Reshaping a minibinder for MazG

A phenylalanine on a loop near the start of the chain is the landmark of this site on MazG. Beside it lies a helical surface of small and greasy side chains bordered by charged ones. The binder is a helical protein of 63 residues.

The target sequence is MNQINEPAKTFDYIEEAHVTASDKYYGDRVPLAYFRETIAEAVEALNKLDAIKKTMFYGRDAGVPAPEANAATLAKLPEWISDHPDRDAAAVNVIHAIIGKATEAGELLEALSAAAEGEAFDAVNALEEVGDGFWYDALLLRAIGSNFGEAQSVNIAKLRRRFPNAFTEFDANNRDLFEERKILEQGA

The starting design is RRRSRRDRFTPENLRLYEEARAAAREVMGPEGEAFADFVENAAADLTPARTRRFFELIIEILR

This is the structural model for those sequences.
């Protein structure tokens, strides 16, 4: 009874966000050596940040230099972020979530770097790293009194403002009105 | 019986929701109704003060 005449369109964030995804790729404009070197530098920095995360939130010896006497430390960072002492724990969670989100992006960068070296891309690993990123997003959202629905709504509102007559796929970087119109008229 | 979204919001938040919904219809056409339903559901876990700021931000972005 309820399957034909009432196919309620549900909001699907993944599909709604895809409306603005570009189908263009200018990989021939990026030297492979420059890409590999750039990723290696980013991953090195993110590995250092991961060591900071392990030390700061799990108490592990991860090779972070010990504080020297009279040197500034991060002990007061939660107080600098919070607007009340009662919110220091939420501020700690903000710090943890931001660092953790960044280090999970680093794991995806390592997988991409390996693919650029000719290794097969591991989609199961990518799914796991996306989920780990969501864990840090959840930690941050909770700490600021928000939720995934609010973040997704704000994101979609921004994207759809750029393409107010979206009844087909958009190219977010398309500046040619005729090209954008042609894409819309093709309907696929 | 489930409460309507009007019963869940303060009077101010209800007005803001309807404004956000109208803005969504203007920008997204018929798809704006599904978006507005998603926005309403997202607000269910927010305080009244957070809901107000959320709806205000949506309106600001869309208008």
């Amino acid at each position: 009874m309820n399957q034909i005449n009432e196919p309620a369109k549900t909001f699907d964030y993944i599909e709604e966000a895809h409306v603005t995804a570009s189908d263009k790729y200018y990989g021939d404009r990026v030297p492979l050596a420059y890409f590999r070197e750039t990723i290696a530098e980013a991953v090195e920095a993110l590995n250092k940040l991961d060591a900071i995360k392990k030390t700061m939130f799990y108490g592990r010896d991860a090779g972070v230099p010990a504080p020297e006497a009279n040197a500034a430390t991060l002990a007061k960072l939660p107080e600098w972020i919070s607007d009340h002492p009662d919110r220091d724990a939420a501020a700690v969670n903000v710090i943890h979530a931001i660092i953790g989100k960044a280090t999970e992006a680093g794991e995806l960068l390592e997988a991409l770097s390996a693919a650029a070296e000719g290794e097969a891309f591991d989609a199961v690993n990518a799914l796991e790293e996306v989920g780990d990123g969501f864990w840090y997003d959840a930690l941050l959202l909770r700490a600021i009194g928000s939720n995934f629905g609010e973040a997704q709504s704000v994101n979609i509102a921004k994207l759809r403002r750029r393409f107010p007559n979206a009844f087909t796929e958009f190219d977010a970087n398309n500046r040619d009105l005729f090209e954008e119109r042609k894409i819309l008229e093709q309907g696929a | 019986r489930r409460r309507s979204r009007r019963d869940r919001f303060t009077p101010e938040n209800l007005r803001l929701y309807e404004e956000a919904r109208a803005a969504a219809r203007e920008v997204m056409g018929p798809e704006g109704e599904a978006f507005a339903d998603f926005v309403e559901n997202a607000a269910a876990d927010l305080t009244p003060a957070r809901t107000r700021r959320f709806f205000e931000l949506i309106i600001e972005i869309l208008r």

Every structure and binding outcome here comes from computation, not experiment. Each candidate is compared with the working design, the best one so far. Residues named below with numbers from 25 to 63 belong to the binder, and all others to the target.

What happens with E31R and A34P, both in the binder's second helix? The pair is predicted to strengthen binding. Glu31 forms a salt bridge with the target's Arg160 but sits near the like-charged Glu16. Arg31 reverses that arrangement, pairing with Glu16 while lying close to Arg160, and also rests against Asp171 and Asn174. Pro34, like the alanine before it, only grazes the loop around Phe11. Elsewhere, Val27 leaves Arg160 and Phe35 leaves Ala157. The arginine's reach may explain the gain, though the swaps cannot be separated. Both enter the working design.

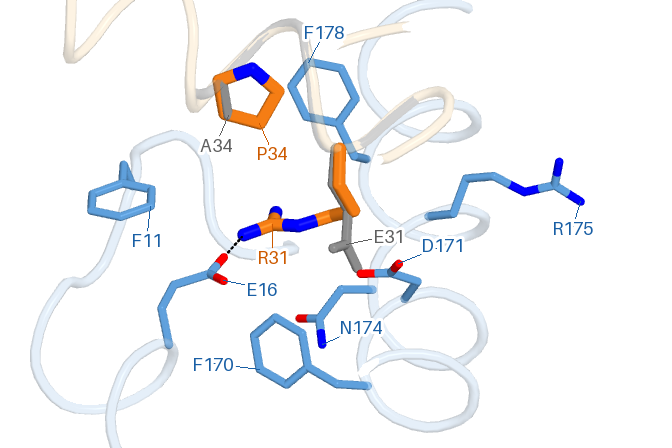
E31R and A34P near the target's Phe11, Glu16, Asp171 and Asn174, with the old binder laid onto the new pose, old side chains gray, new ones orange and target residues blue. The close-ups each come from a single predicted structure, whose polar contacts are dashed; the text counts only contacts that most of the models share.

How does the design respond to P34A together with L46R, in the loop after the second helix? Predicted binding is reduced. Leu46 lies against the target's Ser146, whereas Arg46 hydrogen-bonds to the backbone of Gly145, as Arg50 now does too. Ala34 brushes only Phe11, and Phe54 loses touch with Val154. The new polar contacts may not repay the lost packing, but either swap could be responsible. Neither is kept.

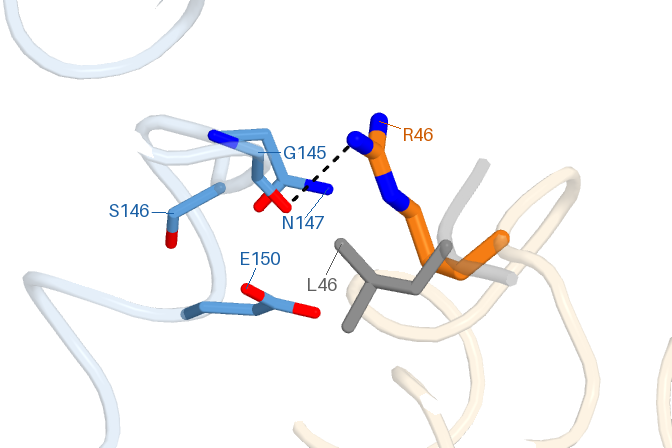
L46R beside the target's Gly145, Ser146, Asn147 and Glu150.

What about tyrosines in the first and second helices, M28Y and A42Y? This candidate is predicted to destabilize the complex severely, and it has no reliable pose. In the working design, Met28 leans on the target's Arg160, while Ala42 sits against Gly149 and makes a backbone hydrogen bond to Asn147. Glycine lets a partner approach very closely, so a ring at 42 may not fit, though Tyr28 could also contribute. The candidate is set aside.

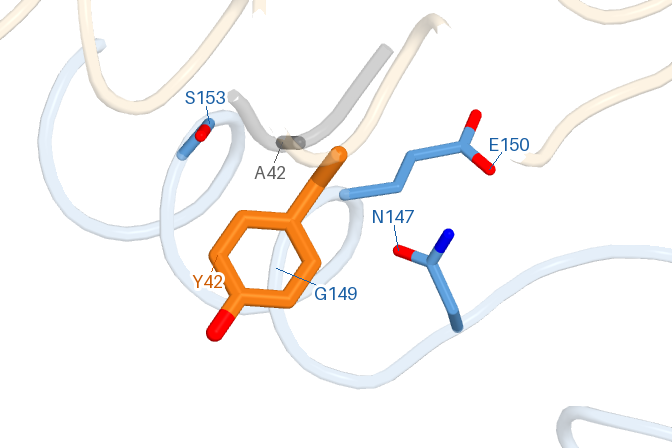
A42Y with the target's Asn147, Gly149, Glu150 and Ser153.

What do R31K and E33M do in the second helix? Predicted binding is essentially unchanged. Lys31 still touches the target's Asp171 but gives up the Glu16 salt bridge and the Asn174 contact, and it is no longer close to Arg160. Position 33 makes no lasting contact with either side chain. The salt bridge therefore seems dispensable, perhaps because a repulsion disappears along with it. The working design retains Arg31 and Glu33.

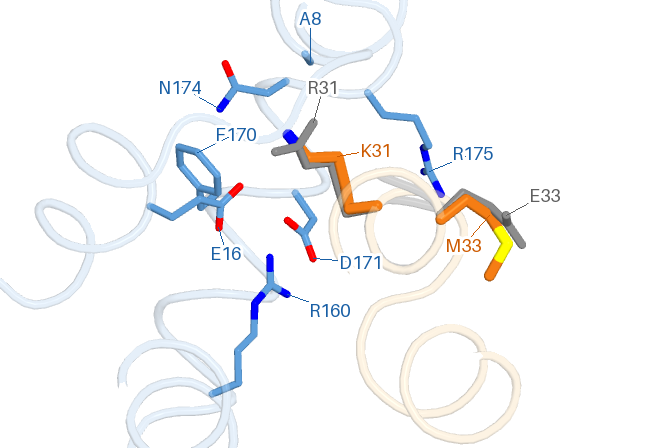
R31K and E33M, shown with the target's Glu16, Arg160, Asp171 and Asn174.

How does R31E fare alongside A42M? Predicted binding is sharply reduced, with no dependable placement of the binder. Glutamate cannot pair with the target's Glu16 as Arg31 does, and methionine brings a long chain to the spot where Ala42 meets Gly149. Since the starting design docks with Glu31, crowding at 42 is the likelier cause, although this remains an inference. Both swaps are dropped.

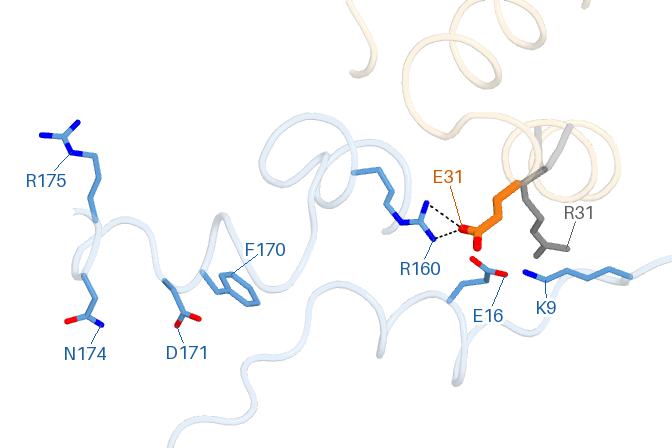
R31E among the target's Glu16, Arg160, Asp171 and Asn174.

What does M28R do by itself? It is predicted to impair binding greatly. Where Met28 packs against the target's Arg160, Arg28 makes a backbone hydrogen bond to it, and the whole binder shifts. Val27, Gly29 and Arg63 pick up contacts, but Arg31 loses Glu16, Asp171 and Asn174. Replacing a neutral, greasy neighbor of Arg160 with another positive charge plausibly drives the move. Met28 stays.

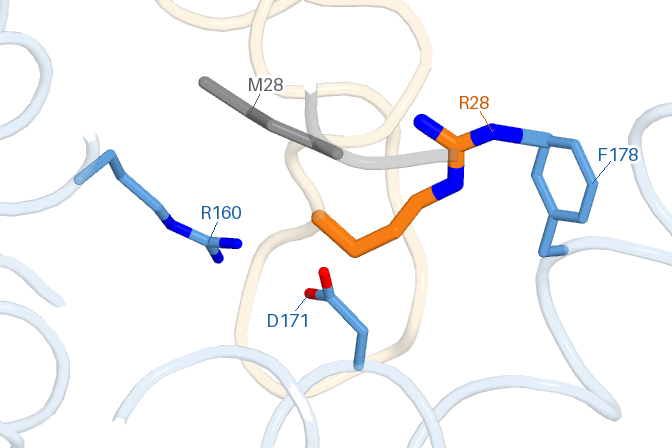
M28R near the target's Arg160, Asp171 and Phe178, with the old binder laid onto the new pose.

What is the effect of F38L, in the second helix? The swap is predicted to weaken binding. Phe38 spans the target's Phe11, Gly149 and Gln152. Leu38 holds on to Phe11 and Gln152 but exchanges Gly149 for Ser153. A flat ring probably covers the exposed backbone at the glycine, and meets the target's own ring, better than a branched chain can. It is not adopted.

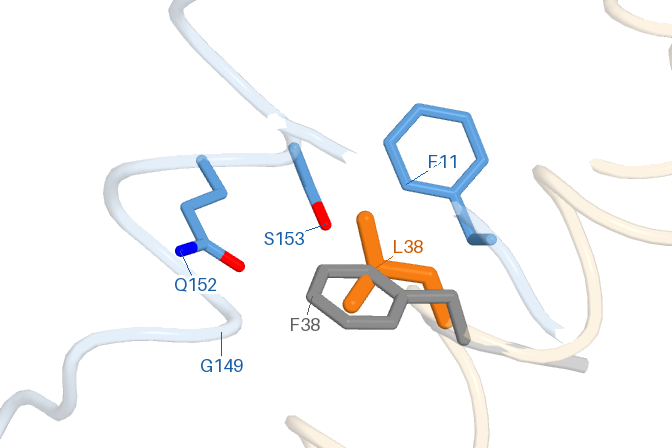
F38L against the target's Phe11, Gly149, Gln152 and Ser153.

And F38I at the same position? Predicted binding is reduced by a wide margin. Of the ring's partners, Ile38 reaches only Phe11. The binder's Phe54 also loses Ser153, while Pro30 gains a contact with Phe178. Isoleucine branches next to the backbone and seems to fill this space even less well than leucine, so greasiness alone appears insufficient. Phe38 remains.

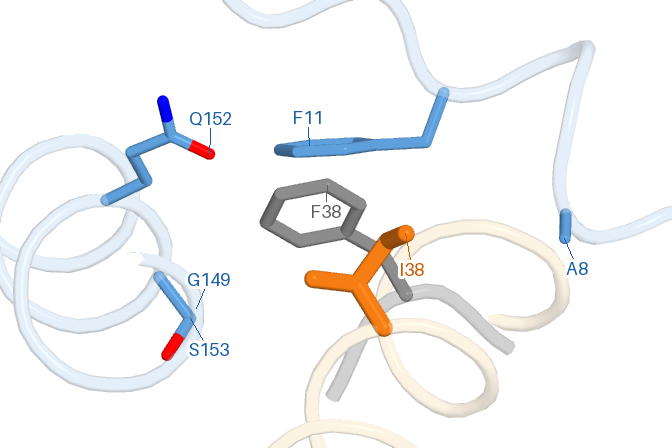
F38I with the target's Phe11, Gly149, Gln152 and Ser153.

What follows from placing charges at two positions with M28D and L46K? The pair is predicted to weaken binding drastically, and no trustworthy pose emerges. Met28 and Leu46 offer nonpolar surface to the target's Arg160 and Ser146, respectively. Aspartate might in principle pair with Arg160, but it is short and offers little of that surface. The cost cannot be divided between the swaps, and neither is carried forward.

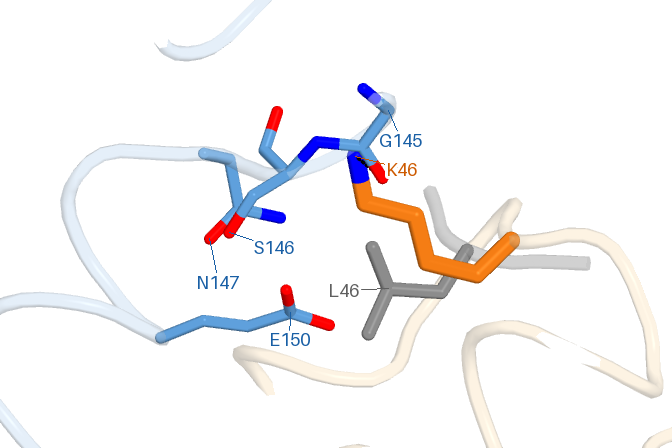
L46K near the target's Gly145, Ser146, Asn147 and Glu150.

What does F35Y, one added hydroxyl in the second helix, change? It is predicted to stabilize the complex. Tyr35 preserves the phenylalanine's packing against the target's Phe11, Ser153 and Ile156 and adds a hydrogen bond to the backbone of Ser153. The likely advantage is a polar anchor gained without sacrificing the ring's fit. Tyr35 joins the working design.

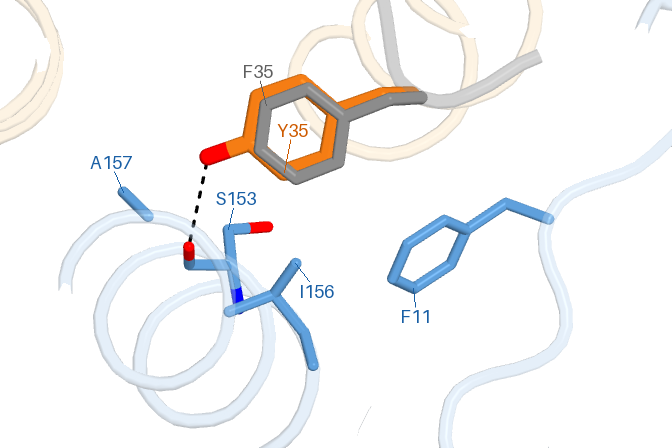
F35Y beside the target's Phe11, Ser153, Ile156 and Ala157.

How does M28H combine with I61L, in the third helix? Together they are predicted to impair binding. His28 still packs against the target's Arg160 and adds a hydrogen bond to it. Leu61 keeps Ala157 and Lys158 but loses the contact Ile61 has with Arg161. Pro34 gains Lys9 and Leu46 gains Glu150, so the contacts give no clear explanation for the decline. The working design stands.

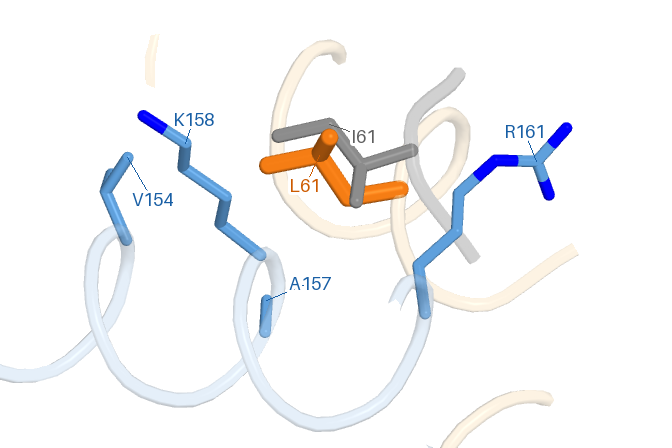
I61L with the target's Val154, Ala157, Lys158 and Arg161.

What comes of A42L with the third-helix swap E60D? The candidate is predicted to destabilize the complex heavily, leaving its pose uncertain. Glu60 merely skims the target's Arg161, and aspartate keeps its charge. Leucine, however, adds bulk where Ala42 meets Gly149. Tyrosine, methionine and leucine at 42 all coincide with loss of a clear pose, which suggests a size limit, though none is tested alone. Both swaps are discarded.

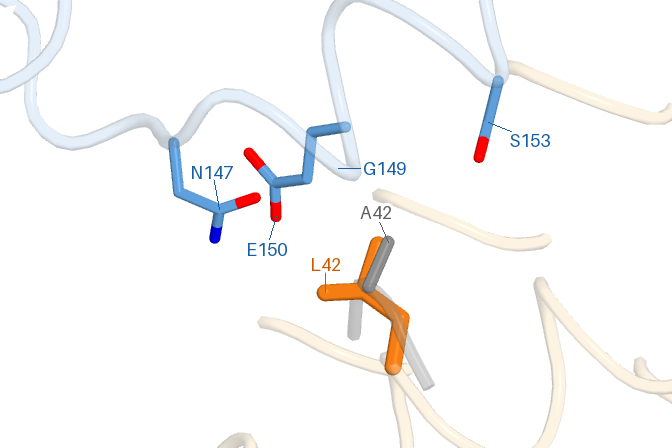
A42L facing the target's Asn147, Gly149, Glu150 and Ser153.

What about Y35F paired with F54H in the third helix? Predicted binding is much reduced. Phe35 keeps the tyrosine's packing and adds Ala157, but lacks the hydrogen bond to the target's Ser153. Phe54 covers Glu150, Ser153 and Val154, whereas His54 touches only Glu150, with which it forms a hydrogen bond. Losing both an anchor and broad ring packing probably outweighs that bond. Neither swap is retained.

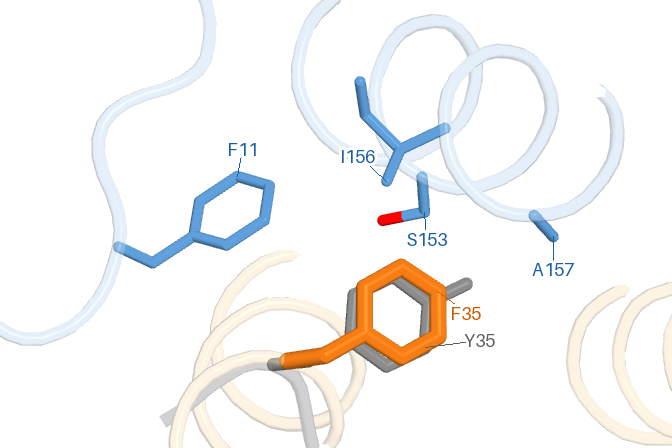
Y35F near the target's Phe11, Ser153, Ile156 and Ala157.

How do L46H and F54L perform? They are predicted to weaken binding substantially. His46 trades the leucine's packing on the target's Ser146 for a hydrogen bond to Glu150. Leu54 reaches Glu150 but neither Ser153 nor Val154. As with histidine, a smaller residue at 54 seems to leave part of the target helix uncovered, though His46 may share the cost. The working design is left as it is.

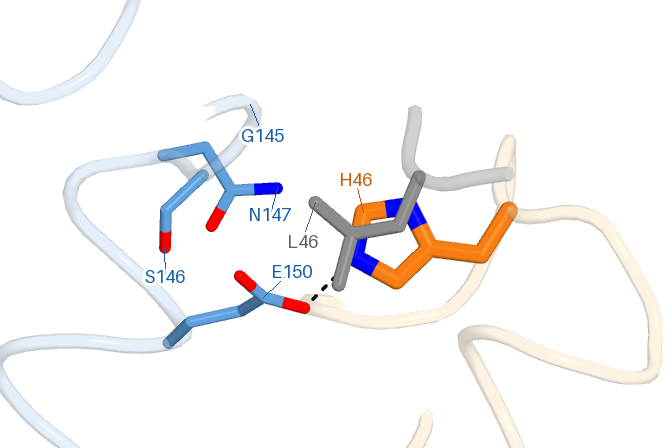
L46H with the target's Gly145, Ser146, Asn147 and Glu150.

What does D45Q do at the end of the second helix? Predicted binding is about the same. Aspartate and glutamine both make only glancing contact with the target's Asn147, so the charge at this edge position seems to matter little. Asp45 is kept.

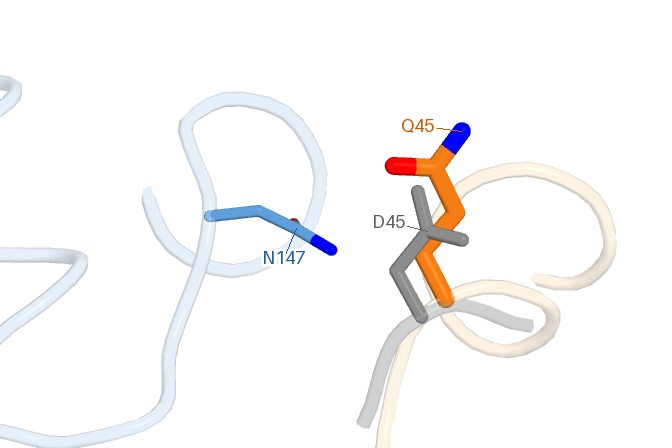
D45Q next to the target's Asn147.

What happens when F38L accompanies F54W? The combination is predicted to impair binding severely, and the binder finds no convincing pose. It alters both the ring over the target's Phe11, Gly149 and Gln152 and the ring over Glu150, Ser153 and Val154. F38L alone carries a smaller predicted penalty, so tryptophan probably adds to it, perhaps through excess bulk. Both phenylalanines stay.

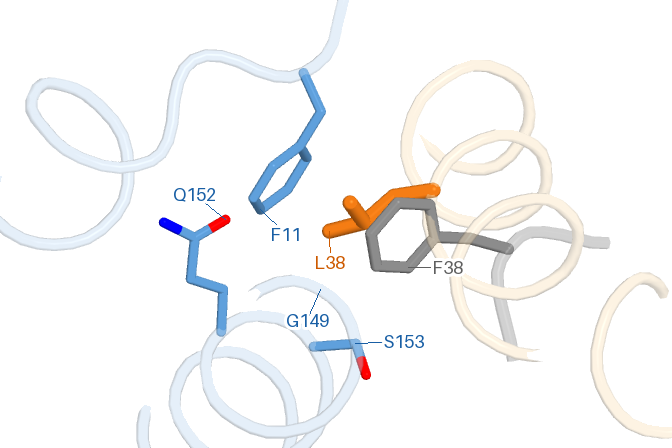
F38L shown with the target's Phe11, Gly149, Gln152 and Ser153.

What is the result of T51R and L57Q, both in the third helix? Predicted binding is improved. Position 51 has no persistent target contact before or after, and Gln57 rests against the target's Val154 just as Leu57 does. These contacts do not explain the gain, and neither swap can be credited alone. Both pass into the working design.

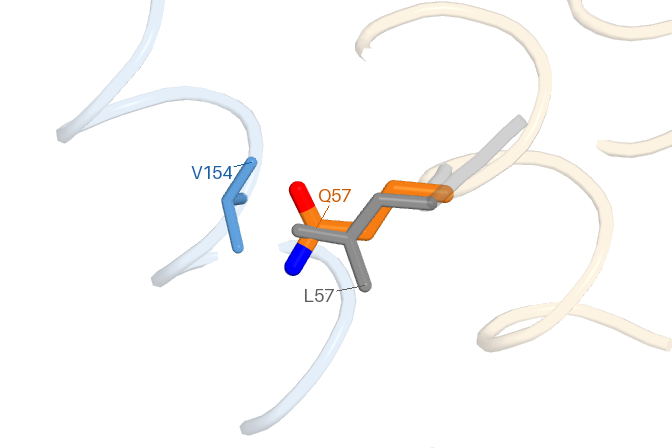
L57Q against the target's Val154.

That candidate is the best overall. It carries E31R, A34P, F35Y, T51R and L57Q, has a confidently modelled interface, and is predicted to bind far better than the starting design.

Its sequence is RRRSRRDRFTPENLRLYEEARAAAREVMGPRGEPYADFVENAAADLTPARRRRFFEQIIEILR

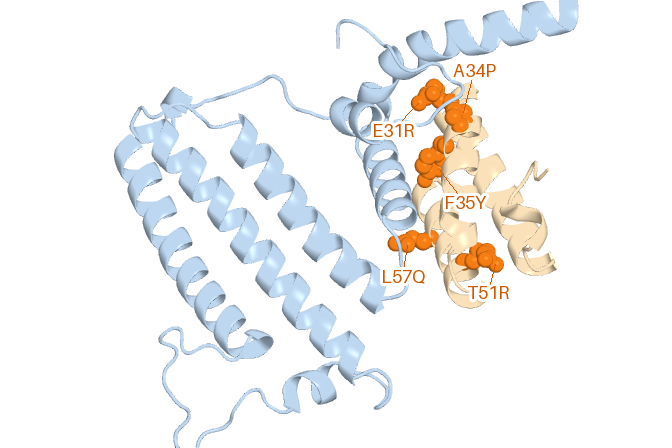
The whole final complex, with the target pale blue, the binder pale orange and side chains that differ from the start as orange spheres.

So what does MazG want from a binder? The predictions favor an aromatic center: tyrosine at 35, packing on the target's Phe11 and Ile156 and bonding to the Ser153 backbone, phenylalanine at 38 across Phe11, Gly149 and Gln152, and phenylalanine at 54 over Glu150, Ser153 and Val154. Evidence for 35 and 38 comes from single swaps, and for 54 only from pairs.

Around that center, they favor a small alanine at 42 against Gly149, methionine at 28 against Arg160, leucine at 46 against Ser146, and arginine or lysine at 31 near Asp171. Ile58, Ile61 and Leu62 extend the nonpolar face along the target helix, and Arg50 pairs with Glu150. Positions 33 and 45 appear tolerant. The predictions argue against bulk at 42, charge at 28, branched chains in place of the ring at 38, and giving up close packing for an extra hydrogen bond.